How do you grip a surface made largely of loops, where acidic and other polar side chains surround a few hydrophobic patches? Any polar group a binder covers gives up water and needs a partner in return. That is the problem this site on a DUF4377 domain-containing protein from Cytophagia poses for a nanobody. All structures and binding effects here come from computed models of the complex, not from measurements.

Target sequence: MAKRAFLLLFFLLGSLSCSDNDIDIVEVEATVEDVRDVPGFEDCAWLLLFNGQQYKPSYLPPSYQEDGLQVRAKVELLTESASCNSSLELLRIEQIALAN

Starting nanobody: QVQLQESGGGLVQPGGSLRLSCAASGYTLSSHRMNWVRQAPGEGREWVSGIGGKLGYTYYADSVKGRFTIARDNVKNTLYLLMDSLKSDDTAVYYCARLFINKATKTAEYYWGQGTQVTVSS

The two are predicted to dock like this:
């Protein structure tokens, strides 16, 4: 459920647009990072860096598995931390493309 | 210099509540994922809760879900952990922490405070 569009329901949801309380998809510009050469993070493999922080994608398509690659992605943050390290946020990539 | 300072720990009875605080200097908490971790005597460090950077989503270990609440005050640059329904198993030193992976140096950079003791006993 991406949004709500009912103006008459604005007071119930606290905003003009359709509520996205149950869907948290955001578009980001990110850098793909290969962290297999960082001691202790070999199992994390590929991370996305955006907004000053690394995130673990649940799946990164092989065509985007290039260290330093600049991408534009629509991502959904998940309710779990990454299994390779609980201090990292886990996300799902919904869409991904090269940033240029 | 980045500095983190935890406070708000103490002795409480089972079922009690505490609010931990983590003050940050030289560092903007809202820009990065922040975490609470704890270490009981003789145990390794256990991740408890995290809050995302700009997006601010919150995350909890199963052992504390429904009892603990993580929050951040961006004006005061302070991270909080509200602990309710405390149990003896929650006895530990609590740390606020940040992890950043530095690809240029190929190192994991861990930033910890000094910790604050929480003791739950009757």
């Amino acid at each position: 459920m991406a949004k709500r569009a009912f103006l008459l329901l604005f007071f119930l949801l606290g905003s003009l647009s359709c509520s996205d309380n149950d869907i948290d998809i955001v578009e980001v510009e990110a850098t793909v990072e290969d962290v297999r050469d960082v001691p202790g993070f070999e199992d994390c493999a590929w991370l996305l860096l955006f907004n000053g922080q690394q995130y673990k994608p649940s799946y990164l398509p092989p065509s985007y598995q290039e260290d330093g690659l600049q991408v534009r992605a629509k991502v959904e943050l998940l309710t779990e931390s990454a299994s390779c390290n609980s201090s990292l946020e886990l996300l799902r990539i919904e869409q991904i493309a090269l940033a240029n | 210099q980045v500095q983190l300072q935890e406070s708000g720990g103490g002795l409480v009875q089972p079922g009690g509540s505490l609010r931990l605080s983590c003050a940050a200097s030289g560092y903007t908490l809202s820009s990065h994922r922040m975490n609470w971790v704890r270490q009981a005597p003789g145990e390794g460090r256990e991740w408890v809760s995290g809050i995302g950077g700009k997006l601010g989503y919150t995350y909890y270990a199963d052992s504390v879900k429904g009892r603990f609440t993580i929050a951040r005050d961006n004006v005061k640059n302070t991270l909080y952990l509200l602990m309710d329904s405390l149990k003896s198993d929650d006895t530990a030193v609590y740390y606020c922490a940040r992890l950043f992976i530095n690809k240029a140096t190929k190192t994991a950079e861990y930033y910890w405070g000094q910790g604050t003791q929480v003791t739950v006993s009757s």

Numbering is sequential along each chain, not by an antibody scheme. Every swap is in the binder, and each mutant is built on and compared with the running best, initially the starting nanobody.

R33F with L99N is expected to lower affinity sharply. In CDR1, Arg33 lies against target Gln53 and Glu89 and hydrogen bonds to Ser81 and the Ser86 backbone, while Leu99 in CDR3 covers target Phe41, Ser87 and Leu88. The mutant has no reliable docked model, so either the lost hydrogen bond donor or the lost hydrophobic side chain could be responsible.

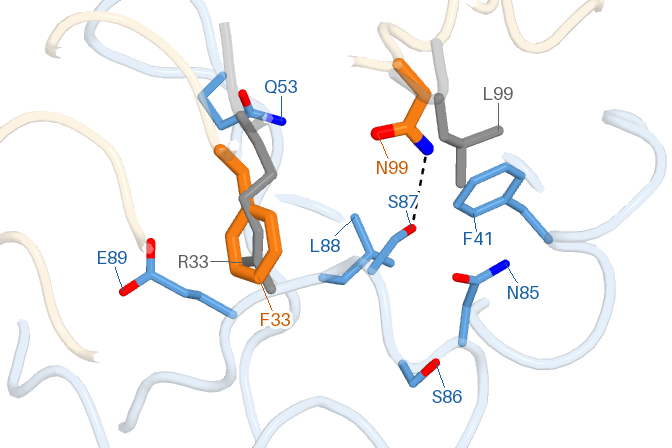
R33F and L99N, with old side chains in gray, new ones in orange, and target residues including Phe41, Gln53 and Leu88 in blue. These views use one predicted model apiece and draw its polar contacts as dashes; a bond that most other predictions lack is treated as absent in the text.

H32F with L55I leaves the binder's predicted hold tighter. Phe32 in CDR1 rests on target Gly52 just as histidine does, and Ile55 in CDR2 only grazes target Asp24 and Leu77, where leucine packs against Leu77. These contacts do not explain the gain. Both swaps carry forward.

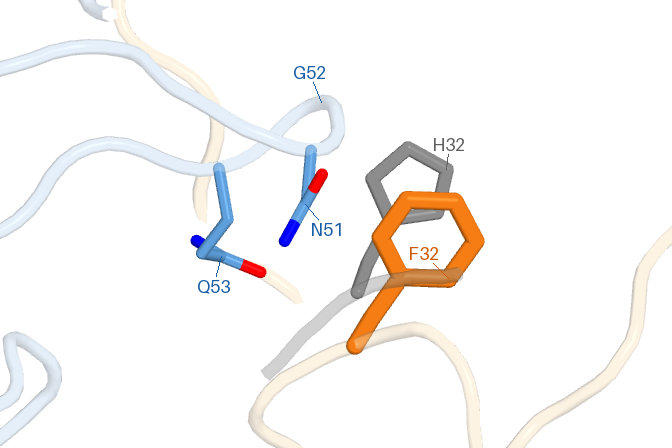
H32F beside target Asn51, Gly52 and Gln53.

If we introduce Y57R and F100L, the model shows looser binding. In CDR2, Tyr57 hydrogen bonds to target Asp24 and leans on Leu77, whereas arginine makes a salt bridge to Asp24 and bonds to the Leu77 backbone. In CDR3, Leu100 hardly reaches target Gln54, on which Phe100 rests. The lost aromatic packing may outweigh the new charge pair.

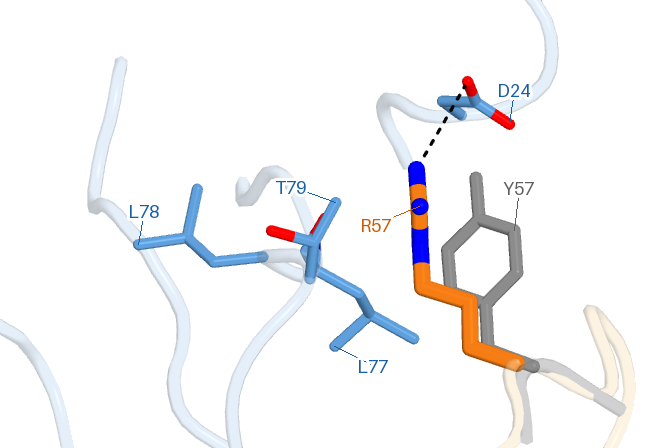
Y57R with target Asp24, Leu77, Leu78 and Thr79.

Of the running best and the Y59D/K106P mutant, the better predicted binder is the mutant. Tyr59 in CDR2 covers target Thr79 and Glu80 and bonds to Glu89 and the Leu78 backbone; Asp59 instead bonds to target Ser81, which binder Arg33 releases. Pro106 in CDR3 stays against target Asp37 without lysine's salt bridge. Packing grows elsewhere, with binder Arg33, Tyr57 and Ile101 reaching target Leu88, Glu80 and Val35, respectively. Perhaps the loops seat better, or proline stiffens CDR3. Both swaps are kept.

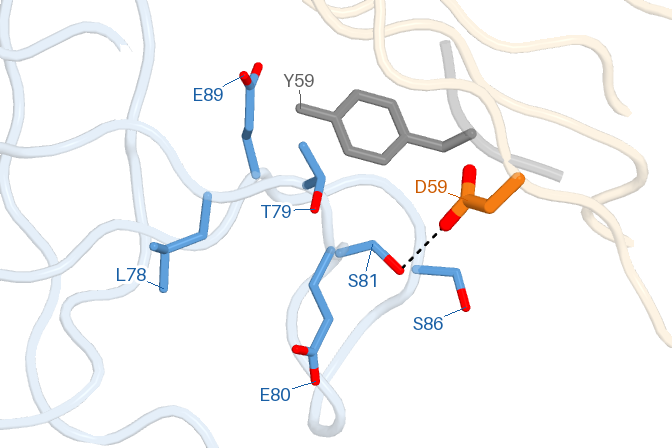
Y59D among target Thr79, Glu80, Ser81 and Glu89.

In silico, R33P with P106K should lower affinity greatly. Pro33 touches target Gln53, Tyr55 and Glu89, but lacks arginine's hydrogen bonds to Gln53 and Ser86. Proline has neither a backbone NH nor a side-chain donor, which plausibly matters here. Lys106 recovers the salt bridge to target Asp37 without rescuing the pair.

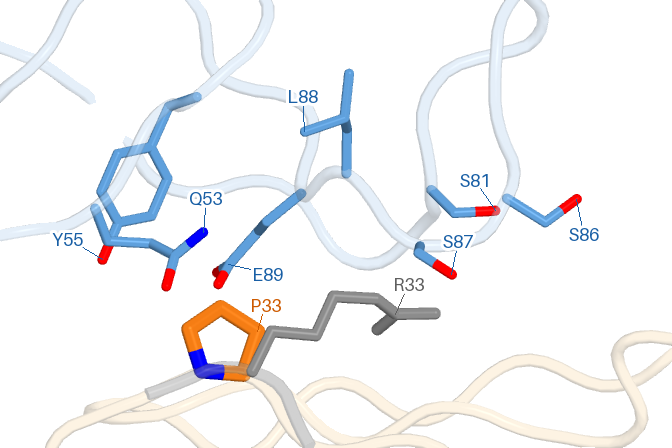
R33P near target Gln53, Tyr55, Ser86 and Glu89.

R33Y with K103I is expected to cost a great deal of affinity. Lys103 in CDR3 lies along target Glu33 and Asp34, bonds to the Asp34 backbone and pairs with Asp37 and Asp67. Isoleucine seems ill suited to that acidic cluster, but Arg33 is replaced too, and the mutant cannot be placed with confidence.

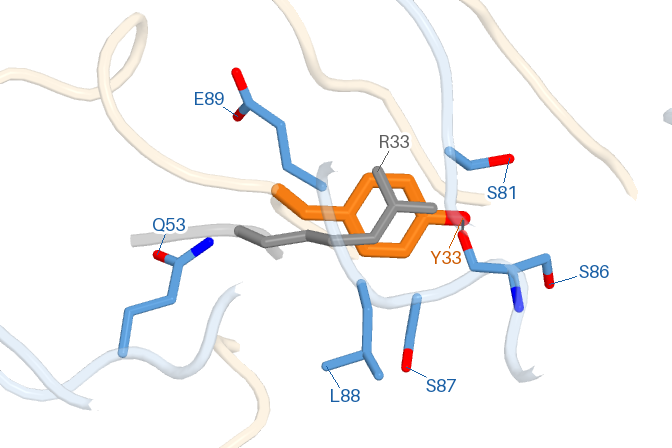
R33Y with target Gln53, Ser81 and Ser86 through Glu89.

F32H with Y57L leaves the modelled hold looser. His32 keeps phenylalanine's contacts with target Gly52 and Gln53 and adds a bond to the Asn51 backbone. Leu57 meets target Leu78 and Thr79 but loses tyrosine's bond to the Thr79 backbone and its contact with Glu80, while binder Ile55 slips off target Leu77. Those CDR2 losses may count for more than the hydrogen bonds gained elsewhere.

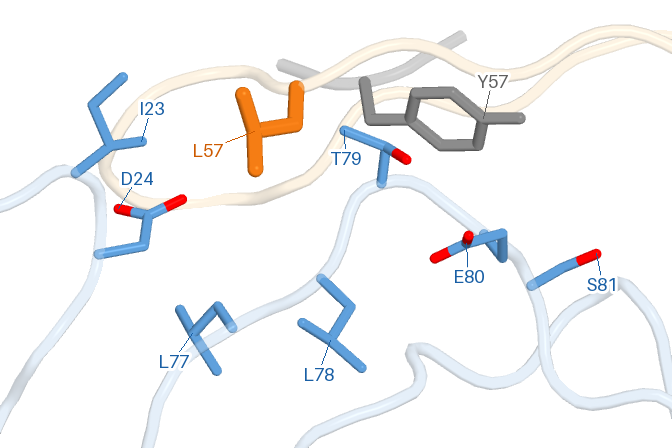
Y57L alongside target Asp24 and Leu77 through Ser81.

If we make F100A and P106K, we see much looser predicted binding. Phe100 covers target Gly52 and Gln54, while alanine merely brushes Gln54. Lys106 forms its salt bridge to target Asp37, but binder Lys103 loses its own to that residue. The mutant appears to surrender an aromatic surface while only moving a charge pair.

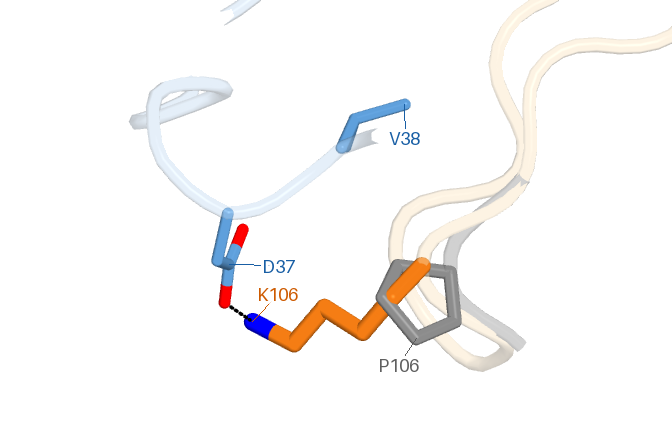
P106K next to target Asp37 and Val38.

Between the running best and the Y57K/D59Y mutant, the prediction favors the running best. Lys57 trades tyrosine's Thr79 backbone bond and Glu80 contact on the target for an Asp24 salt bridge and contacts along Leu77 to Thr79. Tyr59 regains its broad footprint in place of aspartate's bond to target Ser81. However, binder Phe32, Arg33 and Ile101 lose packing with target Gln53, Leu88 and Val35, suggesting that local gains in CDR2 can spoil the fit of the other loops.

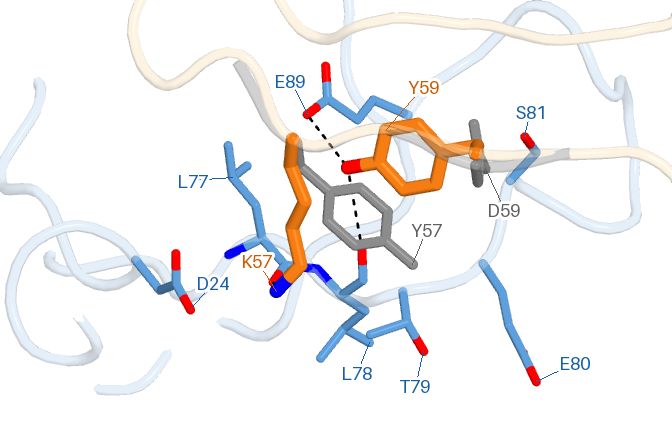
Y57K and D59Y near target Asp24, Thr79 and Glu89, with the old binder laid onto the new pose.

By computation, R33S with N35S should lower affinity. Ser33 keeps the backbone bond to target Gln53 and adds a bond to Glu89, but loses arginine's reach to Ser86 and Leu88. Ser35, also in CDR1, scarcely meets target Ser87, against which Asn35 sits. Shortening both side chains probably leaves this target loop poorly covered.

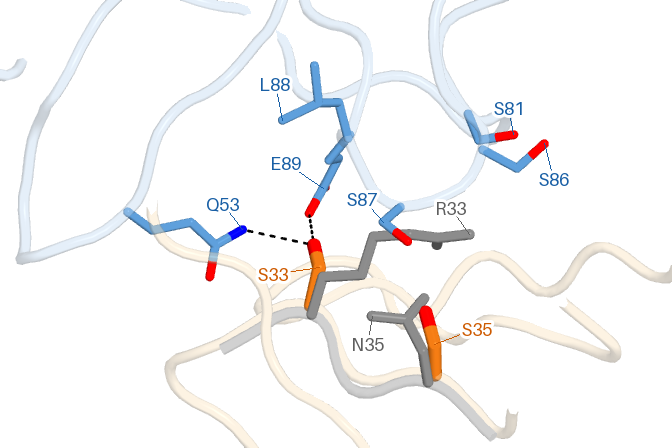
R33S and N35S facing target Gln53 and Ser86 through Glu89.

F32E with R98G is expected to weaken binding severely. Phe32 lies on target Gly52 and Gln53, and Arg98 in CDR3 bonds to the backbone of that same glycine. No trustworthy complex emerges for the mutant. Removing both supports while making the binder more negative toward an acidic target is a plausible cause.

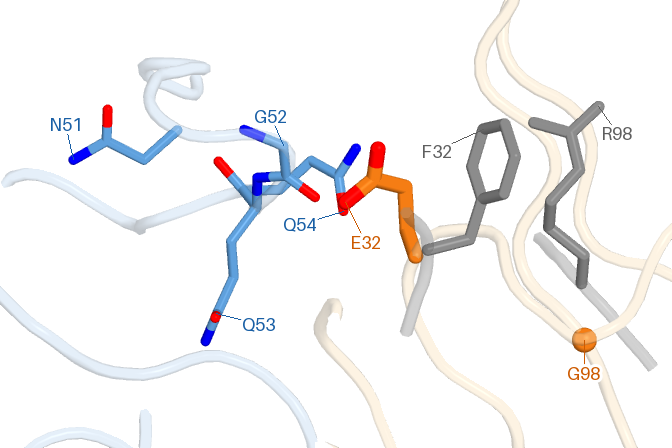
F32E and R98G by target Asn51 through Gln54.

R33F with Y57R leaves the predicted hold about as it was, so the running best stays. Phe33 loses the bond to target Ser86, but keeps the backbone bond to Gln53 and spreads over Ser81, Ser87, Leu88 and Glu89. Arg57 remains on target Thr79 and moves its hydrogen bond to the Asp22 backbone. Arginine at binder position 33 is therefore replaceable in this setting, which casts suspicion on L99N in the first mutant.

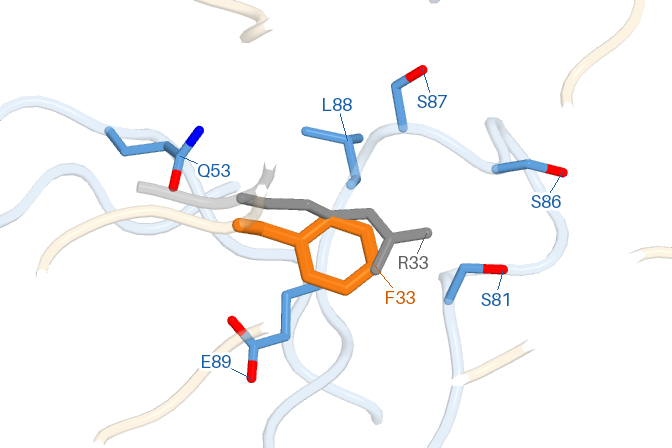
R33F against target Gln53, Ser81, Leu88 and Glu89.

If we introduce R33K and F100W, the predicted result is tighter binding. Lys33 preserves arginine's bonds to target Gln53 and Ser86, gives up the Leu88 contact and adds a bond to Ser81. Trp100 stays on target Gln54 and meets Leu49 instead of Gly52, plausibly burying more hydrophobic surface with its larger ring. Binder Tyr57 also gains packing on target Ser81 and Glu89 and a bond to the Glu80 backbone. Either swap could drive the gain, and both carry forward.

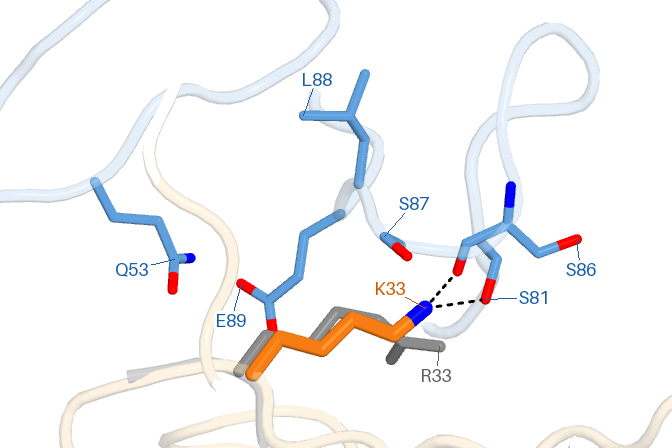
R33K with target Gln53, Ser81, Ser86 and Glu89.

Of the running best and the K33V/A108M mutant, the stronger modelled binder is by far the running best. Valine cannot supply lysine's side-chain bonds to target Ser81 and Ser86, and methionine may crowd target Phe41, where the small Ala108 of CDR3 fits. Both ideas are tentative because the mutant's placement is uncertain.

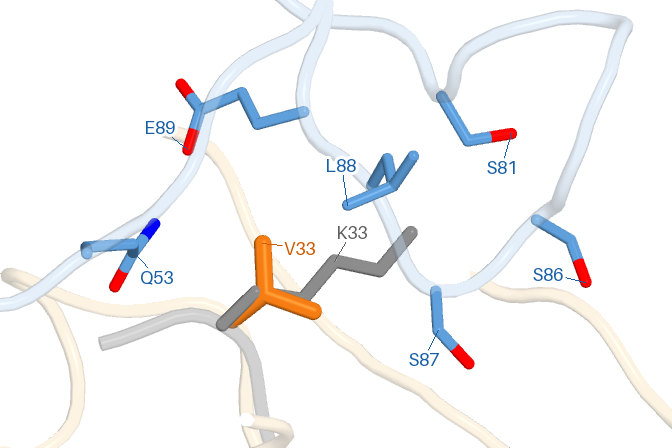
K33V near target Gln53, Ser81 and Ser86.

In silico, G52R with I101L should reduce affinity. The binder's Gly52 in CDR2 only skims target Glu89, while arginine forms salt bridges to Asp24 and Glu89 and bonds to the Leu77 and Leu78 backbones. Yet binder Ile55 and Tyr57 lose target Leu77 and Glu80, respectively. Leu101 retains isoleucine's contacts with target Val35, Phe41 and Gln54 but misses Val38. Displaced neighbors or a poorer hydrophobic fit could explain the loss.

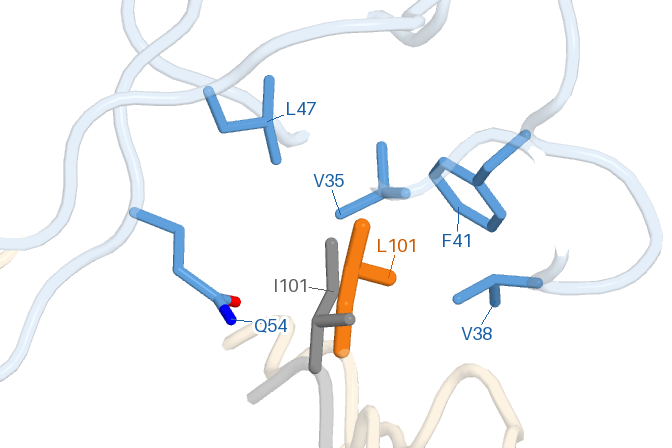
I101L among target Val35, Val38, Phe41 and Gln54.

Y57I with A108S is expected to lower affinity. Tyr57 spans target Thr79, Glu80, Ser81 and Glu89 and bonds to the Glu80 backbone, whereas isoleucine reaches only Thr79. Ser108 still touches target Phe41, though it brings a hydroxyl to a nonpolar contact. The shrunken footprint at position 57 is the more visible suspect.

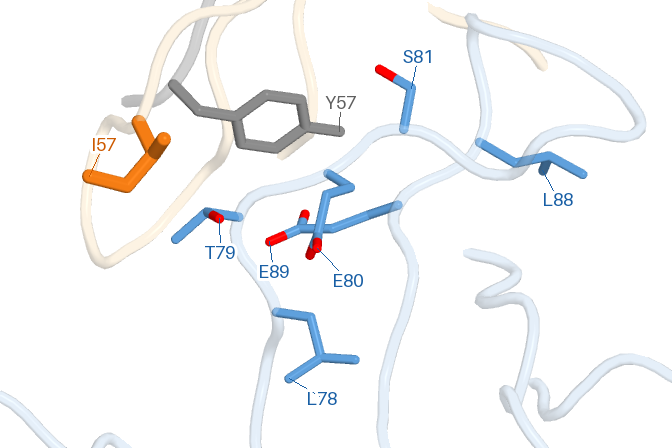
Y57I beside target Thr79, Glu80, Ser81 and Glu89.

W100N with K103Y leaves the computed hold far looser, with no dependable bound arrangement. Asparagine is unlikely to cover target Leu49 and Gln54 as tryptophan does, and tyrosine cannot replace lysine's salt bridge to target Asp67. CDR3 probably loses a hydrophobic and an electrostatic anchor together.

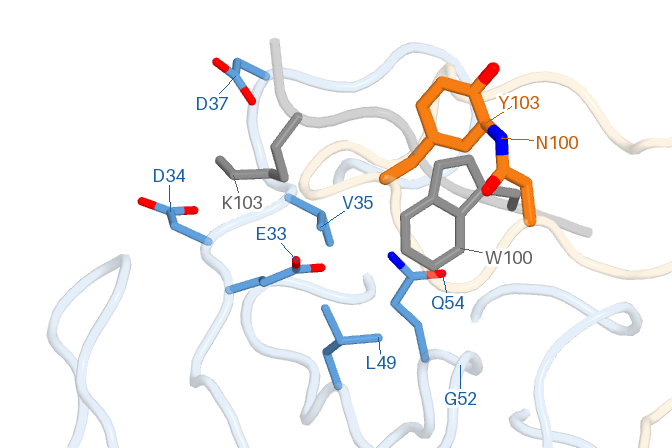
K103Y and W100N near target Asp34, Leu49 and Gln54, with the mutant laid onto the earlier design's pose.

If we make I55L and L99Y, the model shows much weaker binding. Leu55 keeps target Leu77 but exchanges Thr79 for Asp24. Tyr99 keeps target Phe41 and Ser87 but loses Leu88. These modest contact changes do not fully explain so large a drop, although this result and the L99N mutant both suggest that position 99 prefers an aliphatic side chain.

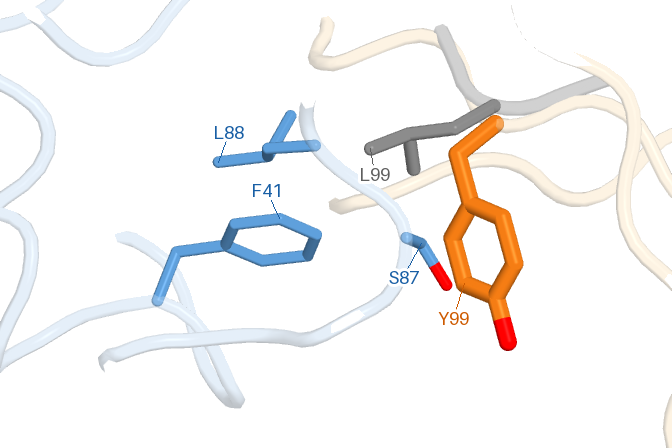
L99Y against target Phe41, Ser87 and Leu88.

Between the running best and the I55G/W100F mutant, the running best is the much better predicted binder. Gly55 makes no lasting contact where isoleucine covers target Leu77 and Thr79. Phe100 stays on target Gln54 but returns from Leu49 to Gly52. Uncovering a leucine at each of two sites likely accounts for the decline.

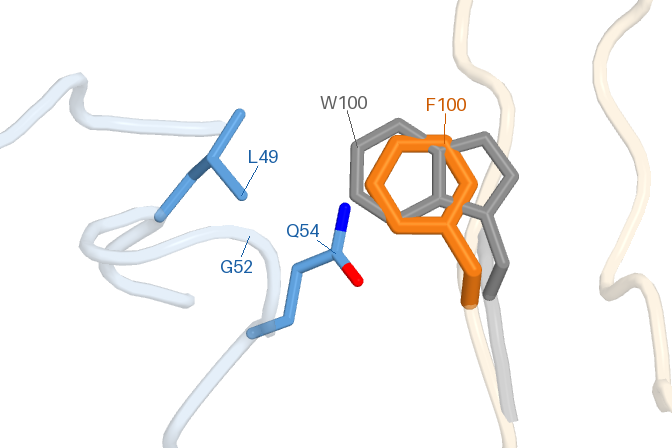
W100F with target Leu49, Gly52 and Gln54.

The overall best is the running best that comes from R33K/F100W, carrying H32F, R33K, L55I, Y59D, F100W and K106P relative to the start. It is predicted to bind far better than the starting nanobody, and its interface is modelled with confidence.

Final nanobody: QVQLQESGGGLVQPGGSLRLSCAASGYTLSSFKMNWVRQAPGEGREWVSGIGGKIGYTDYADSVKGRFTIARDNVKNTLYLLMDSLKSDDTAVYYCARLWINKATPTAEYYWGQGTQVTVSS

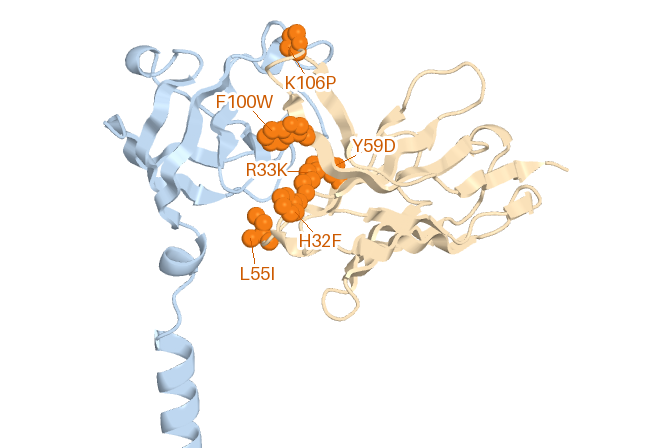
The whole final complex, with the target in pale blue, the binder in pale orange, and side chains that differ from the start as orange spheres.

Because the swaps come in pairs, what this target wants at any one position remains an inference. In CDR3, the predictions favor shaped hydrophobic contacts: Leu99, Ile101 and a small Ala108 around target Phe41, and a large aromatic, Trp100, across target Leu49 and Gln54. They also favor a positive Lys103 at the target's acidic cluster, Arg98 bonding to the backbone of target Gly52, and proline over lysine at binder position 106.

In CDR1, they favor Phe32 over target Gly52, Asn35 against target Ser87, and a long hydrogen bond donor such as Lys33 reaching target Ser81 and Ser86, though phenylalanine is tolerated there in one pairing. In CDR2, they favor a hydrophobic Ile55 on target Leu77, an aromatic Tyr57 along target Thr79 to Ser81, and a short Asp59 bonding to that serine.

The predictions argue against shrinking these packing side chains, making the contacts around target Phe41 polar, or putting a short residue or proline at binder position 33. They also discourage adding positive charge simply because the target is acidic: every mutant that gains a salt bridge at binder position 52, 57 or 106 also loses other contacts and is predicted to bind less well.